The target is NADH dehydrogenase (quinone) from Cyanophyceae.

Target sequence: MPKPIIEVDSPLREGDRRILVCQNTSCAAKQSAEILAKFQDEPLPSNCHAYPVGCQGQCSVAPTVRIVPDETWYCRLTPEDTSAICDALREDTVVEEKLNPRIHRYSHY

Starting binder sequence: SRRRRFILDIREPFMLFMSDIMSDTGLTPSEISRSQFRIFLDRMRRLQRKHGLISPSEVDEFARIVNNAELSGREKFDSLMRFFRRIA

Predicted complex (target, then binder):
């Protein structure tokens, strides 16, 4: 039986960023609901908000967080990682050690 | 060639992407939505802009397949696999 797909349908406004926290099966089994809640409780810039989403196609390295429009993909997160990621968002940088290496693999091109 | 290697390095993650979606959601290929295919299209667009080893017209062709309302998810998948074979 197919599982529900959670999507964020509204257009991304200029300057806005979305923290997309996967809530599908593998991510949910690894505390993605707590990760989402922690992002939603963080003091983030007013143009940055966290949303639940369905499968983003990286379930073998769950939990997944995808930041748009940046296309920054984090994997194997714990709830404790949210603070560092929020700091990185405020500073316009990334948490290098949590980046998904299957996606962020093209630097030598 | 360097371009051919780059294309293969995109095709492999595309196949894994499709496999992960079906495995974790339980969807059949025909049930995979346009929004789900667009996740990978967004990645293609970023790679085209950053590296330039695939052309804008090639990404546009990928996008036309993704956005074609006449195609089921399976037909989109099959067409995109043919697309990768052709441009590699």
């Amino acid at each position: 039986m197919p599982k529900p797909i959670i999507e964020v349908d509204s257009p991304l406004r200029e300057g806005d960023r979305r923290i997309l926290v996967c809530q599908n099966t593998s991510c949910a089994a690894k505390q993605s609901a707590e990760i989402l809640a922690k992002f939603q409780d963080e003091p983030l810039p007013s143009n940055c908000h966290a949303y639940p989403v369905g499968c983003q196609g990286q379930c073998s390295v769950a939990p997944t967080v995808r930041i748009v429009p940046d296309e920054t993909w984090y994997c194997r997160l714990t709830p404790e990682d949210t603070s560092a990621i929020c700091d990185a968002l405020r500073e316009d940088t990334v948490v290098e050690e949590k980046l998904n290496p299957r996606i962020h693999r093209y630097s030598h091109y | 060639s360097r371009r051919r290697r780059f294309i293969l390095d995109i095709r492999e993650p595309f196949m894994l992407f499709m496999s992960d979606i079906m495995s974790d959601t339980g969807l059949t290929p025909s049930e995979i939505s346009r929004s789900q295919f667009r996740i990978f299209l967004d990645r293609m667009r970023r790679l085209q802009r950053k590296h330039g080893l695939i052309s804008p017209s090639e990404v546009d062709e990928f996008a036309r397949i993704v956005n074609n309302a006449e195609l089921s998810g399976r037909e989109k998948f099959d067409s995109l696999m043919r697309f990768f074979r052709r441009i590699a």

All structures and binding effects here are model predictions, and experiments might show something different.

## Variant 1: Arg46 to Tyr

The binder's Arg46, in helix 2, hydrogen-bonds to the backbone of the target's Asp70 and rests against Glu71. With Tyr here, is binding predicted to be tighter than in the starting design?

Prediction: No, it is weaker, and the edit is dropped. Tyr still meets Glu71 but loses the hydrogen bond. A positive side chain probably suits this acidic patch better.

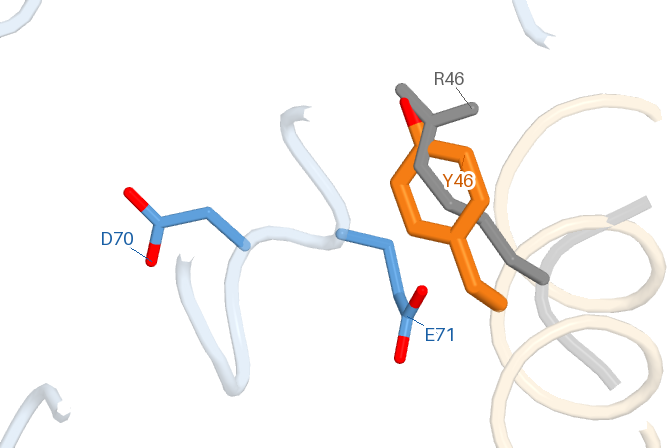
Arg46 to Tyr beside the target's Asp70 and Glu71, with the old side chain gray, the new one orange and target residues blue. In every panel, a dashed line is a polar contact in that particular model; the text goes by what most predictions agree on, which may be fewer bonds.

## Variant 2: Asp24 to Glu, Leu53 to Phe

The binder's Asp24, in helix 1, hydrogen-bonds to the target's Asn24, Thr25 and Ser26 and touches Cys59. Its loop residue Leu53 lies against the target's Tyr109. Might this variant be expected to bind more poorly?

Prediction: Yes, poorer binding is expected, so neither edit is kept. Glu retains those partners and adds Cys55, which the binder's Thr25 stops touching. Phe still meets Tyr109. The contacts do not reveal which edit is responsible.

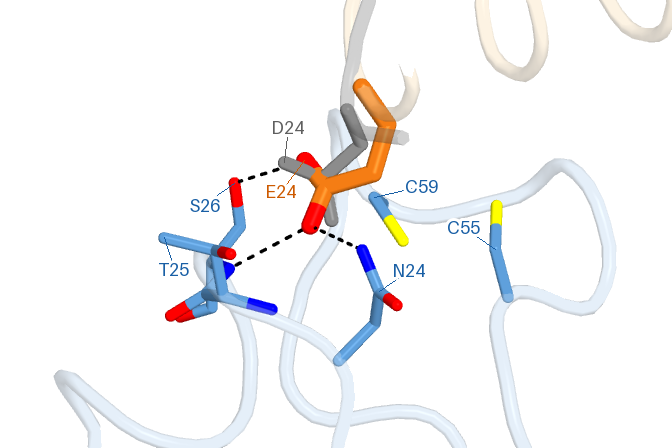
Asp24 to Glu with the target's Asn24, Thr25, Ser26, Cys55 and Cys59.

## Variant 3: Asp24 to Tyr, Ser35 to Tyr

The binder's Asp24 hydrogen-bonds to the target's Asn24, Thr25 and Ser26, while Ser35, in helix 2, has no lasting target contact. For predicted binding, is a Tyr at both positions an upgrade or a downgrade?

Prediction: A large downgrade, with no reliable bound arrangement. A bulky ring may not fit where the small carboxylate accepts hydrogen bonds, though Tyr35 could also contribute.

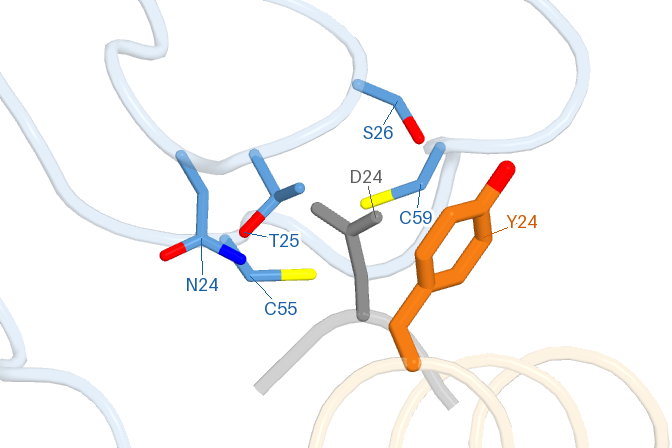
Asp24 to Tyr, laid onto the earlier design's pose, with the target's Asn24, Thr25, Ser26, Cys55 and Cys59.

## Variant 4: Leu47 to Ile

The binder's Leu47, in helix 2, sits against the target's Tyr106. What is the likely effect of Ile?

Prediction: Likely a large loss in binding, and the binder cannot be placed with confidence. Ile is as hydrophobic as Leu but branches closer to the backbone, which may disturb the helix or its packing.

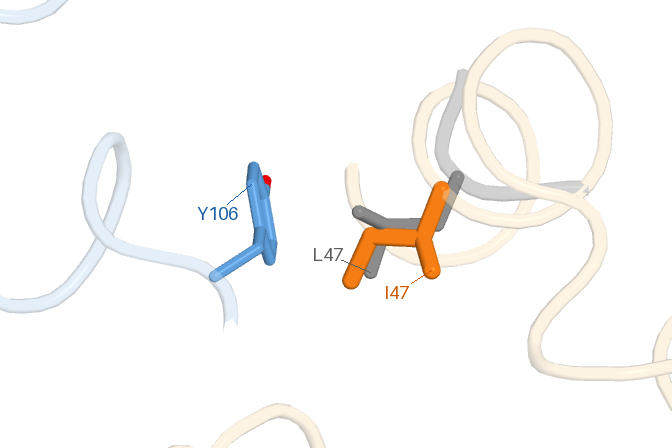
Leu47 to Ile beside the target's Tyr106.

## Variant 5: Pro13 to Asp

The binder's Pro13, in helix 1, only grazes the target's Arg105 and Tyr106. Can you say whether Asp raises predicted binding?

Prediction: It does, and this becomes the best design so far. Asp forms a salt bridge with Arg105 and a hydrogen bond with Tyr106, and the binder's Asp9 and Ile10 gain contacts in the same patch. Complementary charge probably helps, as may removing a proline from a helix.

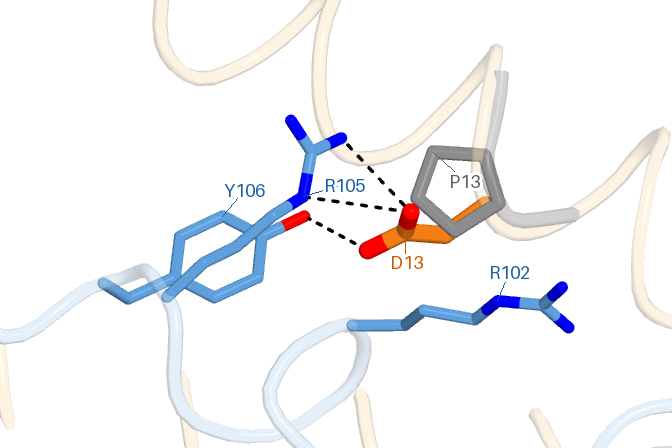
Pro13 to Asp with the target's Arg102, Arg105 and Tyr106.

## Variant 6: Leu47 to Ile

With Asp13 in place, the binder's Leu47 still lies against the target's Tyr106. Is Ile a predicted upgrade over the best design so far?

Prediction: No, it is a large downgrade. Ile reaches Tyr106, but the binder's Arg2, Arg5 and Phe6 lose hydrogen bonds to the target's Tyr109. The shape of residue 47 may influence how helix 1 sits.

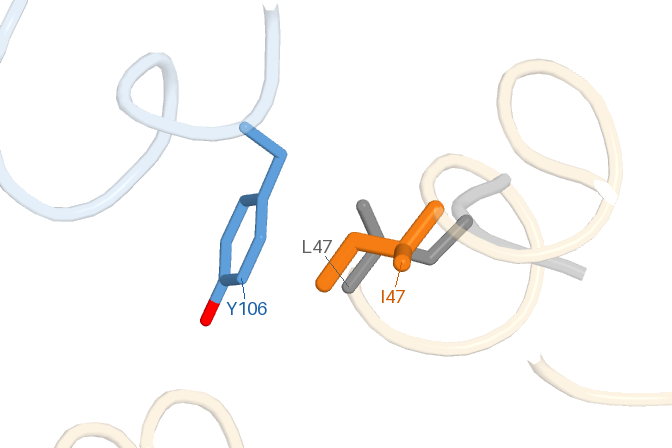
Leu47 to Ile next to the target's Tyr106.

## Variant 7: Asp20 to Ser

The binder's Asp20, in helix 1, touches the target's Gly57, hydrogen-bonds to Ser60 and forms a salt bridge with Arg102. Is the Ser variant predicted to bind more tightly?

Prediction: No, binding is essentially unchanged, and Asp stays. Ser keeps only the Gly57 contact, while the binder's Asp24 gains contacts with the target's Cys55 and Cys59. The lost polar bonds may add little, or be offset.

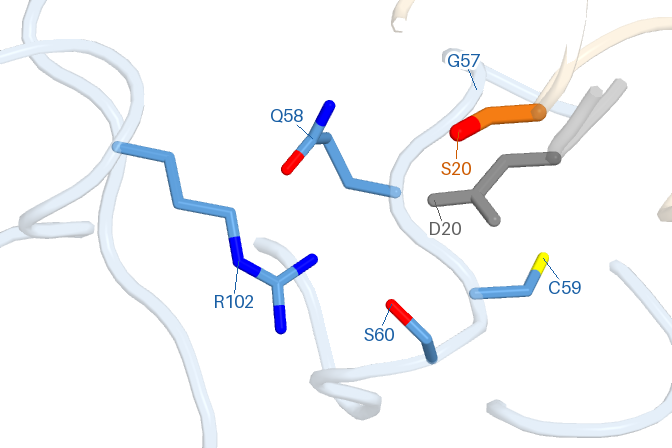
Asp20 to Ser with the target's Gly57, Gln58, Cys59, Ser60 and Arg102.

## Variant 8: Glu12 to Lys

The binder's Glu12, in helix 1, forms a salt bridge with the target's Arg105. Might the Lys variant be expected to bind more poorly?

Prediction: Yes, far poorer binding is expected, and no dependable complex emerges. Reversing the charge probably turns attraction to Arg105 into repulsion.

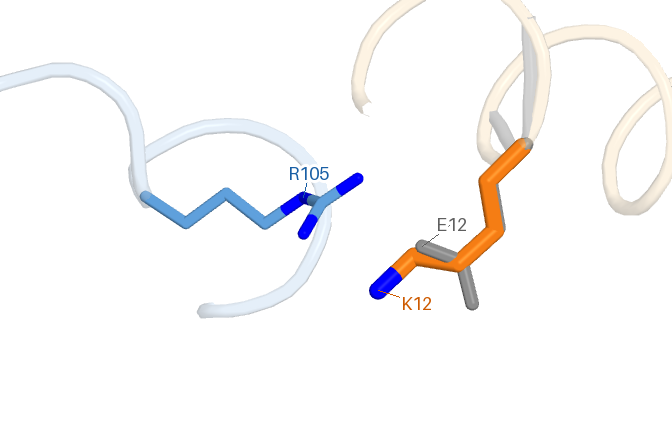
Glu12 to Lys, laid onto the earlier design's pose, beside the target's Arg105.

## Variant 9: Arg5 to Glu

The binder's Arg5, in helix 1, hydrogen-bonds through its backbone to the target's Tyr109. For predicted binding, is Glu an upgrade or a downgrade?

Prediction: Neither; it is a sideways move, and Arg stays. Glu makes the same bond. This charge reversal is probably tolerated because the contact does not use the side chain.

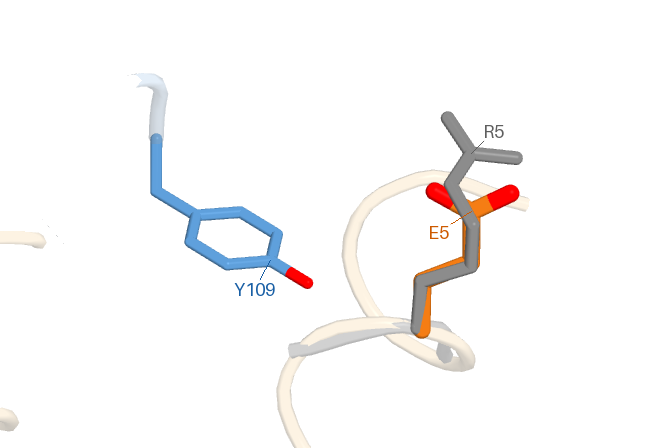
Arg5 to Glu beside the target's Tyr109.

## Variant 10: Phe17 to Trp, Ile21 to Leu

In the binder's helix 1, Phe17 covers the target's Gly57, and Ile21 touches Cys55 and Gly57. What is the likely effect of Trp17 with Leu21?

Prediction: Likely a gain in binding, and both edits enter the best design so far. The old contacts remain and Trp adds a hydrogen bond to the backbone of the target's Gln56, although the binder's Asp24 loses some of its own. Trp's ring NH and Leu's preference for helices could each help; their effects are not separated.

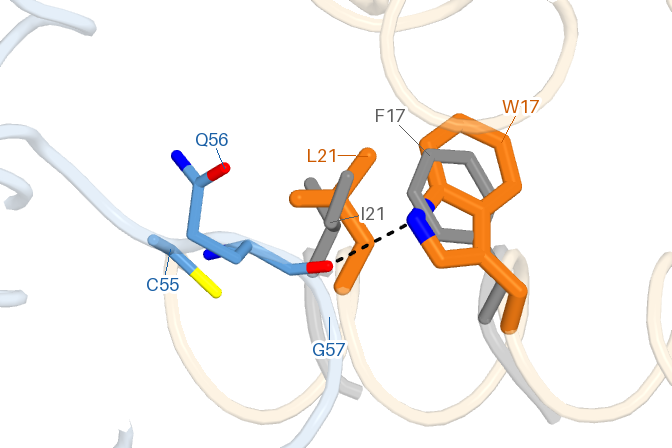
Phe17 to Trp and Ile21 to Leu with the target's Cys55, Gln56 and Gly57.

## Variant 11: Ile39 to Asp

The binder's Ile39, in helix 2, nestles against the target's Gln56 and Trp73. Can you say whether Asp raises predicted binding?

Prediction: It doesn't; it lowers it sharply. Asp finds no stable partner, and the binder's Trp17 loses its bond to Gln56. A short, charged side chain is probably a poor substitute for hydrophobic packing against Trp73.

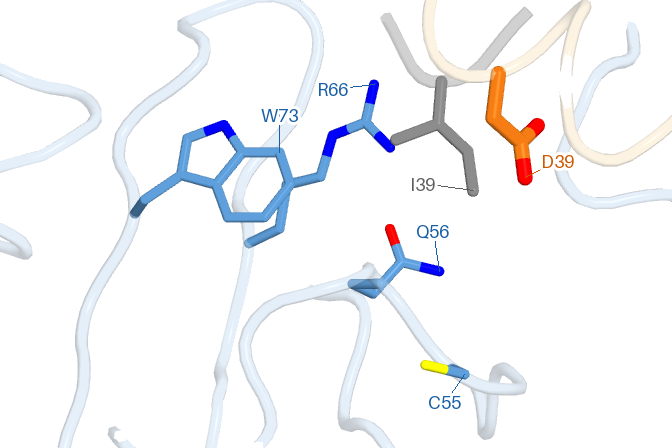
Ile39 to Asp with the target's Cys55, Gln56, Arg66 and Trp73.

## Variant 12: Asp24 to Pro

The binder's Asp24 now hydrogen-bonds to the target's Asn24 and Ser26 and touches Cys55 and Cys59. Is Pro a predicted upgrade?

Prediction: No, it is a large downgrade. Pro only brushes Ser26 and Cys59. Its side chain cannot hydrogen-bond, and it may also distort helix 1.

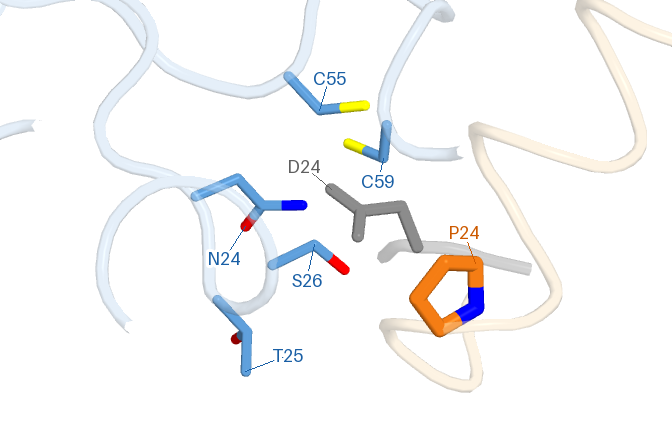
Asp24 to Pro with the target's Asn24, Thr25, Ser26, Cys55 and Cys59.

## Variant 13: Arg46 to Gln, Leu47 to Val

The binder's Arg46 contacts the target's Asp70 backbone and Glu71, and Leu47 meets Tyr106. Is this variant predicted to bind more tightly than the best design so far?

Prediction: No, binding is much weaker. Both new residues keep those contacts, but the binder's Arg5 and Phe6 lose their backbone bonds to the target's Tyr109. Val branches near the backbone like Ile and may cause similar trouble, though losing Arg46's charge could matter too.

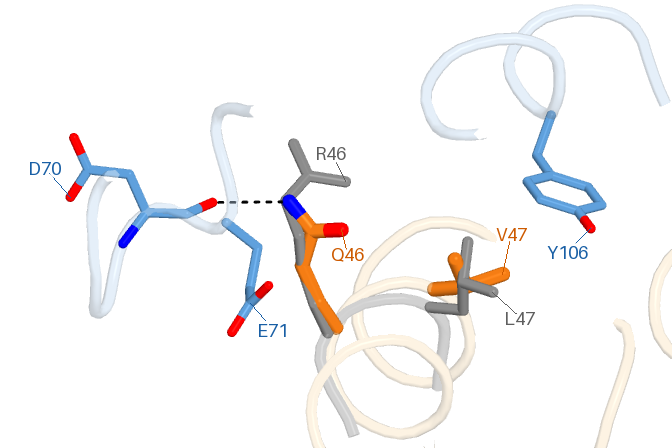
Arg46 to Gln and Leu47 to Val with the target's Asp70, Glu71 and Tyr106.

## Variant 14: Asp24 to Glu

The binder's Asp24 hydrogen-bonds to the target's Asn24 and Ser26, next to Cys55 and Cys59. Might Glu, as a single edit, be expected to bind more poorly?

Prediction: No, it should bind better, and it joins the best design so far. Glu keeps those partners and adds hydrogen bonds to the backbone of the target's Thr25 and Ser26, probably thanks to its longer reach. The binder's Asp20 also gains bonds to the target's Cys59 and Ser60 backbone. Variant 2's setback may therefore reflect Phe53 or the different surrounding sequence.

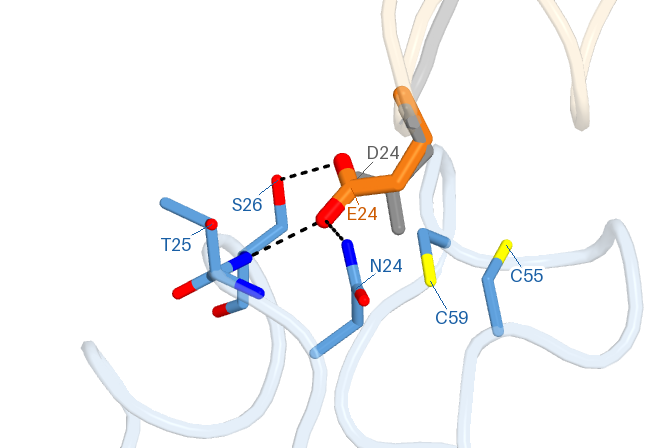
Asp24 to Glu among the target's Asn24, Thr25, Ser26, Cys55 and Cys59.

## Variant 15: Asp9 to Val, Arg43 to Met

The binder's Asp9, in helix 1, forms a salt bridge with the target's Arg105 and hydrogen-bonds to Arg105, Tyr106 and Tyr109. Its Arg43, in helix 2, leans on the target's Trp73 and Ile103. For predicted binding, is this pair of edits an upgrade or a downgrade?

Prediction: A large downgrade. Val still touches Arg105 and Tyr106 but makes no polar bonds, and Met keeps only Ile103. Losing Asp9's network is a plausible cause, but Met may share the blame.

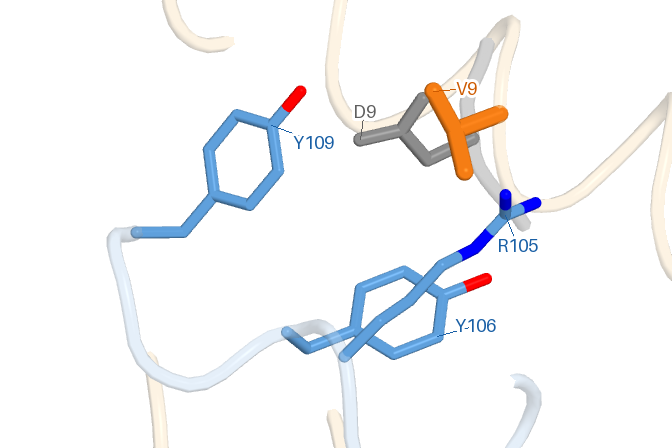
Asp9 to Val with the target's Arg105, Tyr106 and Tyr109.

## Variant 16: Phe6 to Leu, Leu53 to Lys

The binder's Phe6, in helix 1, lies against the target's Tyr106 and Tyr109, with a backbone hydrogen bond to the latter. Its Leu53 also touches Tyr109. What is the likely effect of Leu6 with Lys53?

Prediction: Likely a large loss in binding. Leu6 meets both rings but lacks the hydrogen bond, Lys hardly reaches Tyr109, and the binder's Arg2 and Arg5 lose contacts there. Either edit could loosen the hydrophobic enclosure around that tyrosine.

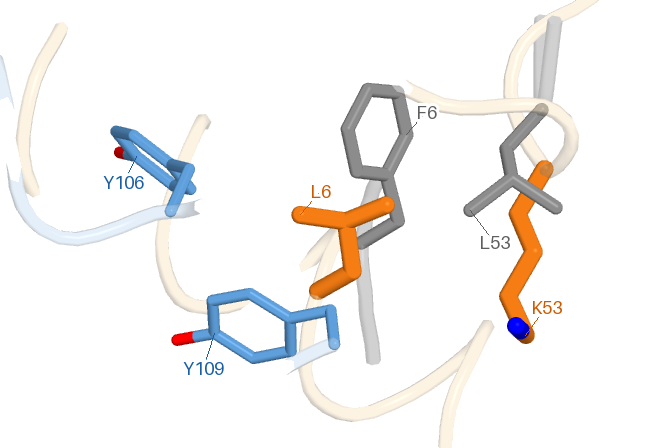
Phe6 to Leu and Leu53 to Lys with the target's Tyr106 and Tyr109.

## Variant 17: Ile10 to Thr, Arg49 to Lys

The binder's Ile10, in helix 1, presses against the target's Tyr106 and hydrogen-bonds to it through the backbone. Its Arg49, in helix 2, just skims the target's Pro69. Can you say whether these edits raise predicted binding?

Prediction: They don't; they lower it greatly, leaving the binder's position uncertain. Small, polar Thr beside Tyr106 seems a likelier cause than the conservative edit at 49, though neither is tested alone.

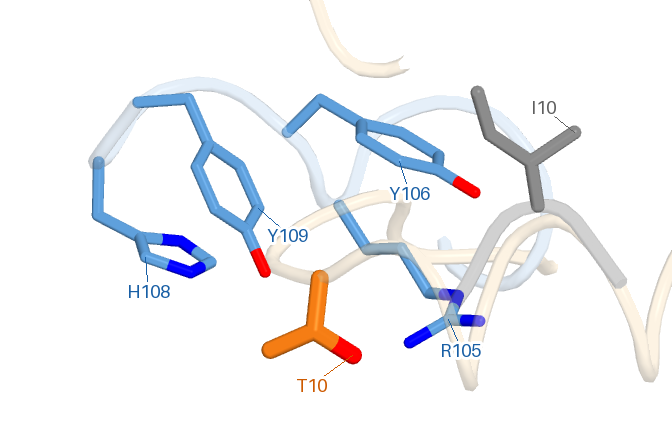
Ile10 to Thr, laid onto the earlier design's pose, with the target's Arg105, Tyr106, His108 and Tyr109.

## Variant 18: Glu24 to Lys

The binder's Glu24 hydrogen-bonds to the target's Asn24, Thr25 and Ser26 and touches Cys55 and Cys59. Is Lys a predicted upgrade over the best design so far?

Prediction: No, it is a large downgrade, with no convincing bound structure. The site appears to offer hydrogen-bond donors, which suit a carboxylate but not Lys, itself a donor.

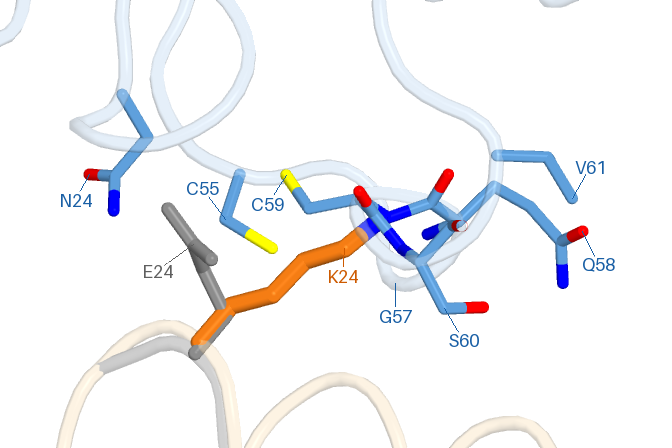
Glu24 to Lys, laid onto the earlier design's pose, with the target's Asn24, Cys55, Gly57, Cys59 and Ser60.

## Variant 19: Arg2 to Tyr, Arg43 to Met

The binder's Arg2, in helix 1, touches the target's Tyr109 and hydrogen-bonds to its backbone. Its Arg43 rests on the target's Trp73 and Ile103. Is this variant predicted to bind more tightly?

Prediction: No, binding is much weaker. Tyr still touches Tyr109 but bonds to the backbone of the target's His108 instead, and Met keeps both contacts. These small differences do not explain the drop. Met43 also appears in variant 15, making it a suspect, but it is never tested alone.

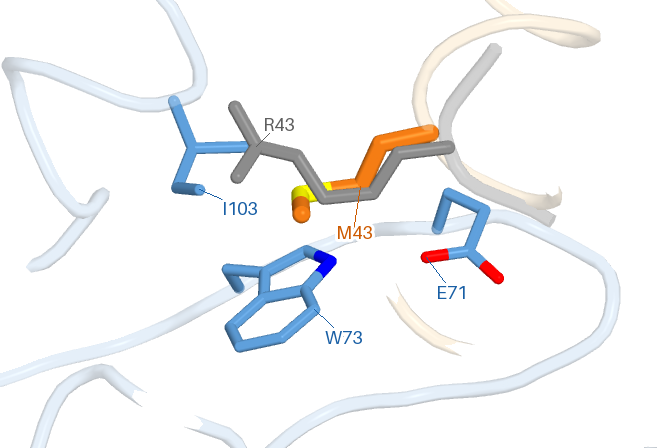
Arg43 to Met with the target's Glu71, Trp73 and Ile103.

## What the predictions favor

The best design overall is variant 14, which carries Pro13 to Asp, Phe17 to Trp, Ile21 to Leu and Asp24 to Glu. It has a confidently modelled interface and is predicted to bind far better than the starting design.

Final binder sequence: SRRRRFILDIREDFMLWMSDLMSETGLTPSEISRSQFRIFLDRMRRLQRKHGLISPSEVDEFARIVNNAELSGREKFDSLMRFFRRIA

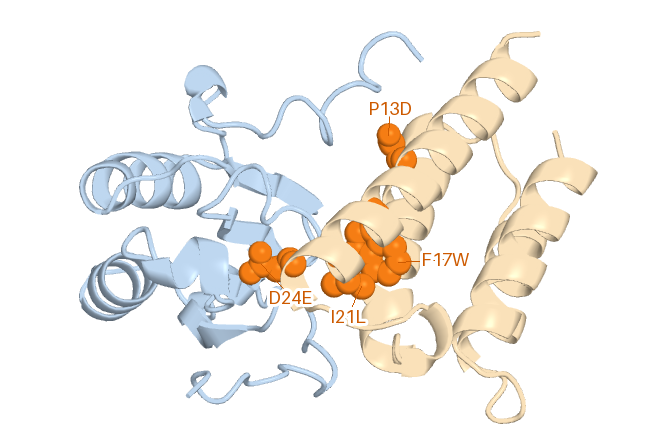
The whole final complex, with the target pale blue, the binder pale orange and the side chains that differ from the start as orange spheres.

The predictions favor acidic side chains at two sites along the binder's helix 1. Asp9, Glu12 and Asp13 gather around the target's Arg105, while Glu24 accepts hydrogen bonds from the target's Asn24 to Ser26. Between them, the binder's Trp17 and Leu21 are favored as a pair over the target's Cys55 to Gly57.

Hydrophobic packing carries much of the rest. The binder's Phe6, Ile10, Leu47 and Leu53 surround the target's Tyr106 and Tyr109, and the binder's Ile39 meets the target's Trp73. Arg is preferred to Tyr at binder position 46, beside the target's Asp70 and Glu71, and Arg2 and Arg43 are worth keeping on less direct evidence. Binder positions 5 and 20 tolerate Glu and Ser, respectively.

The predictions argue against Lys at binder positions 12 and 24, Pro at 24, Asp at 39, and side chains that branch near the backbone at 47, even when the edit looks as mild as Leu to Ile.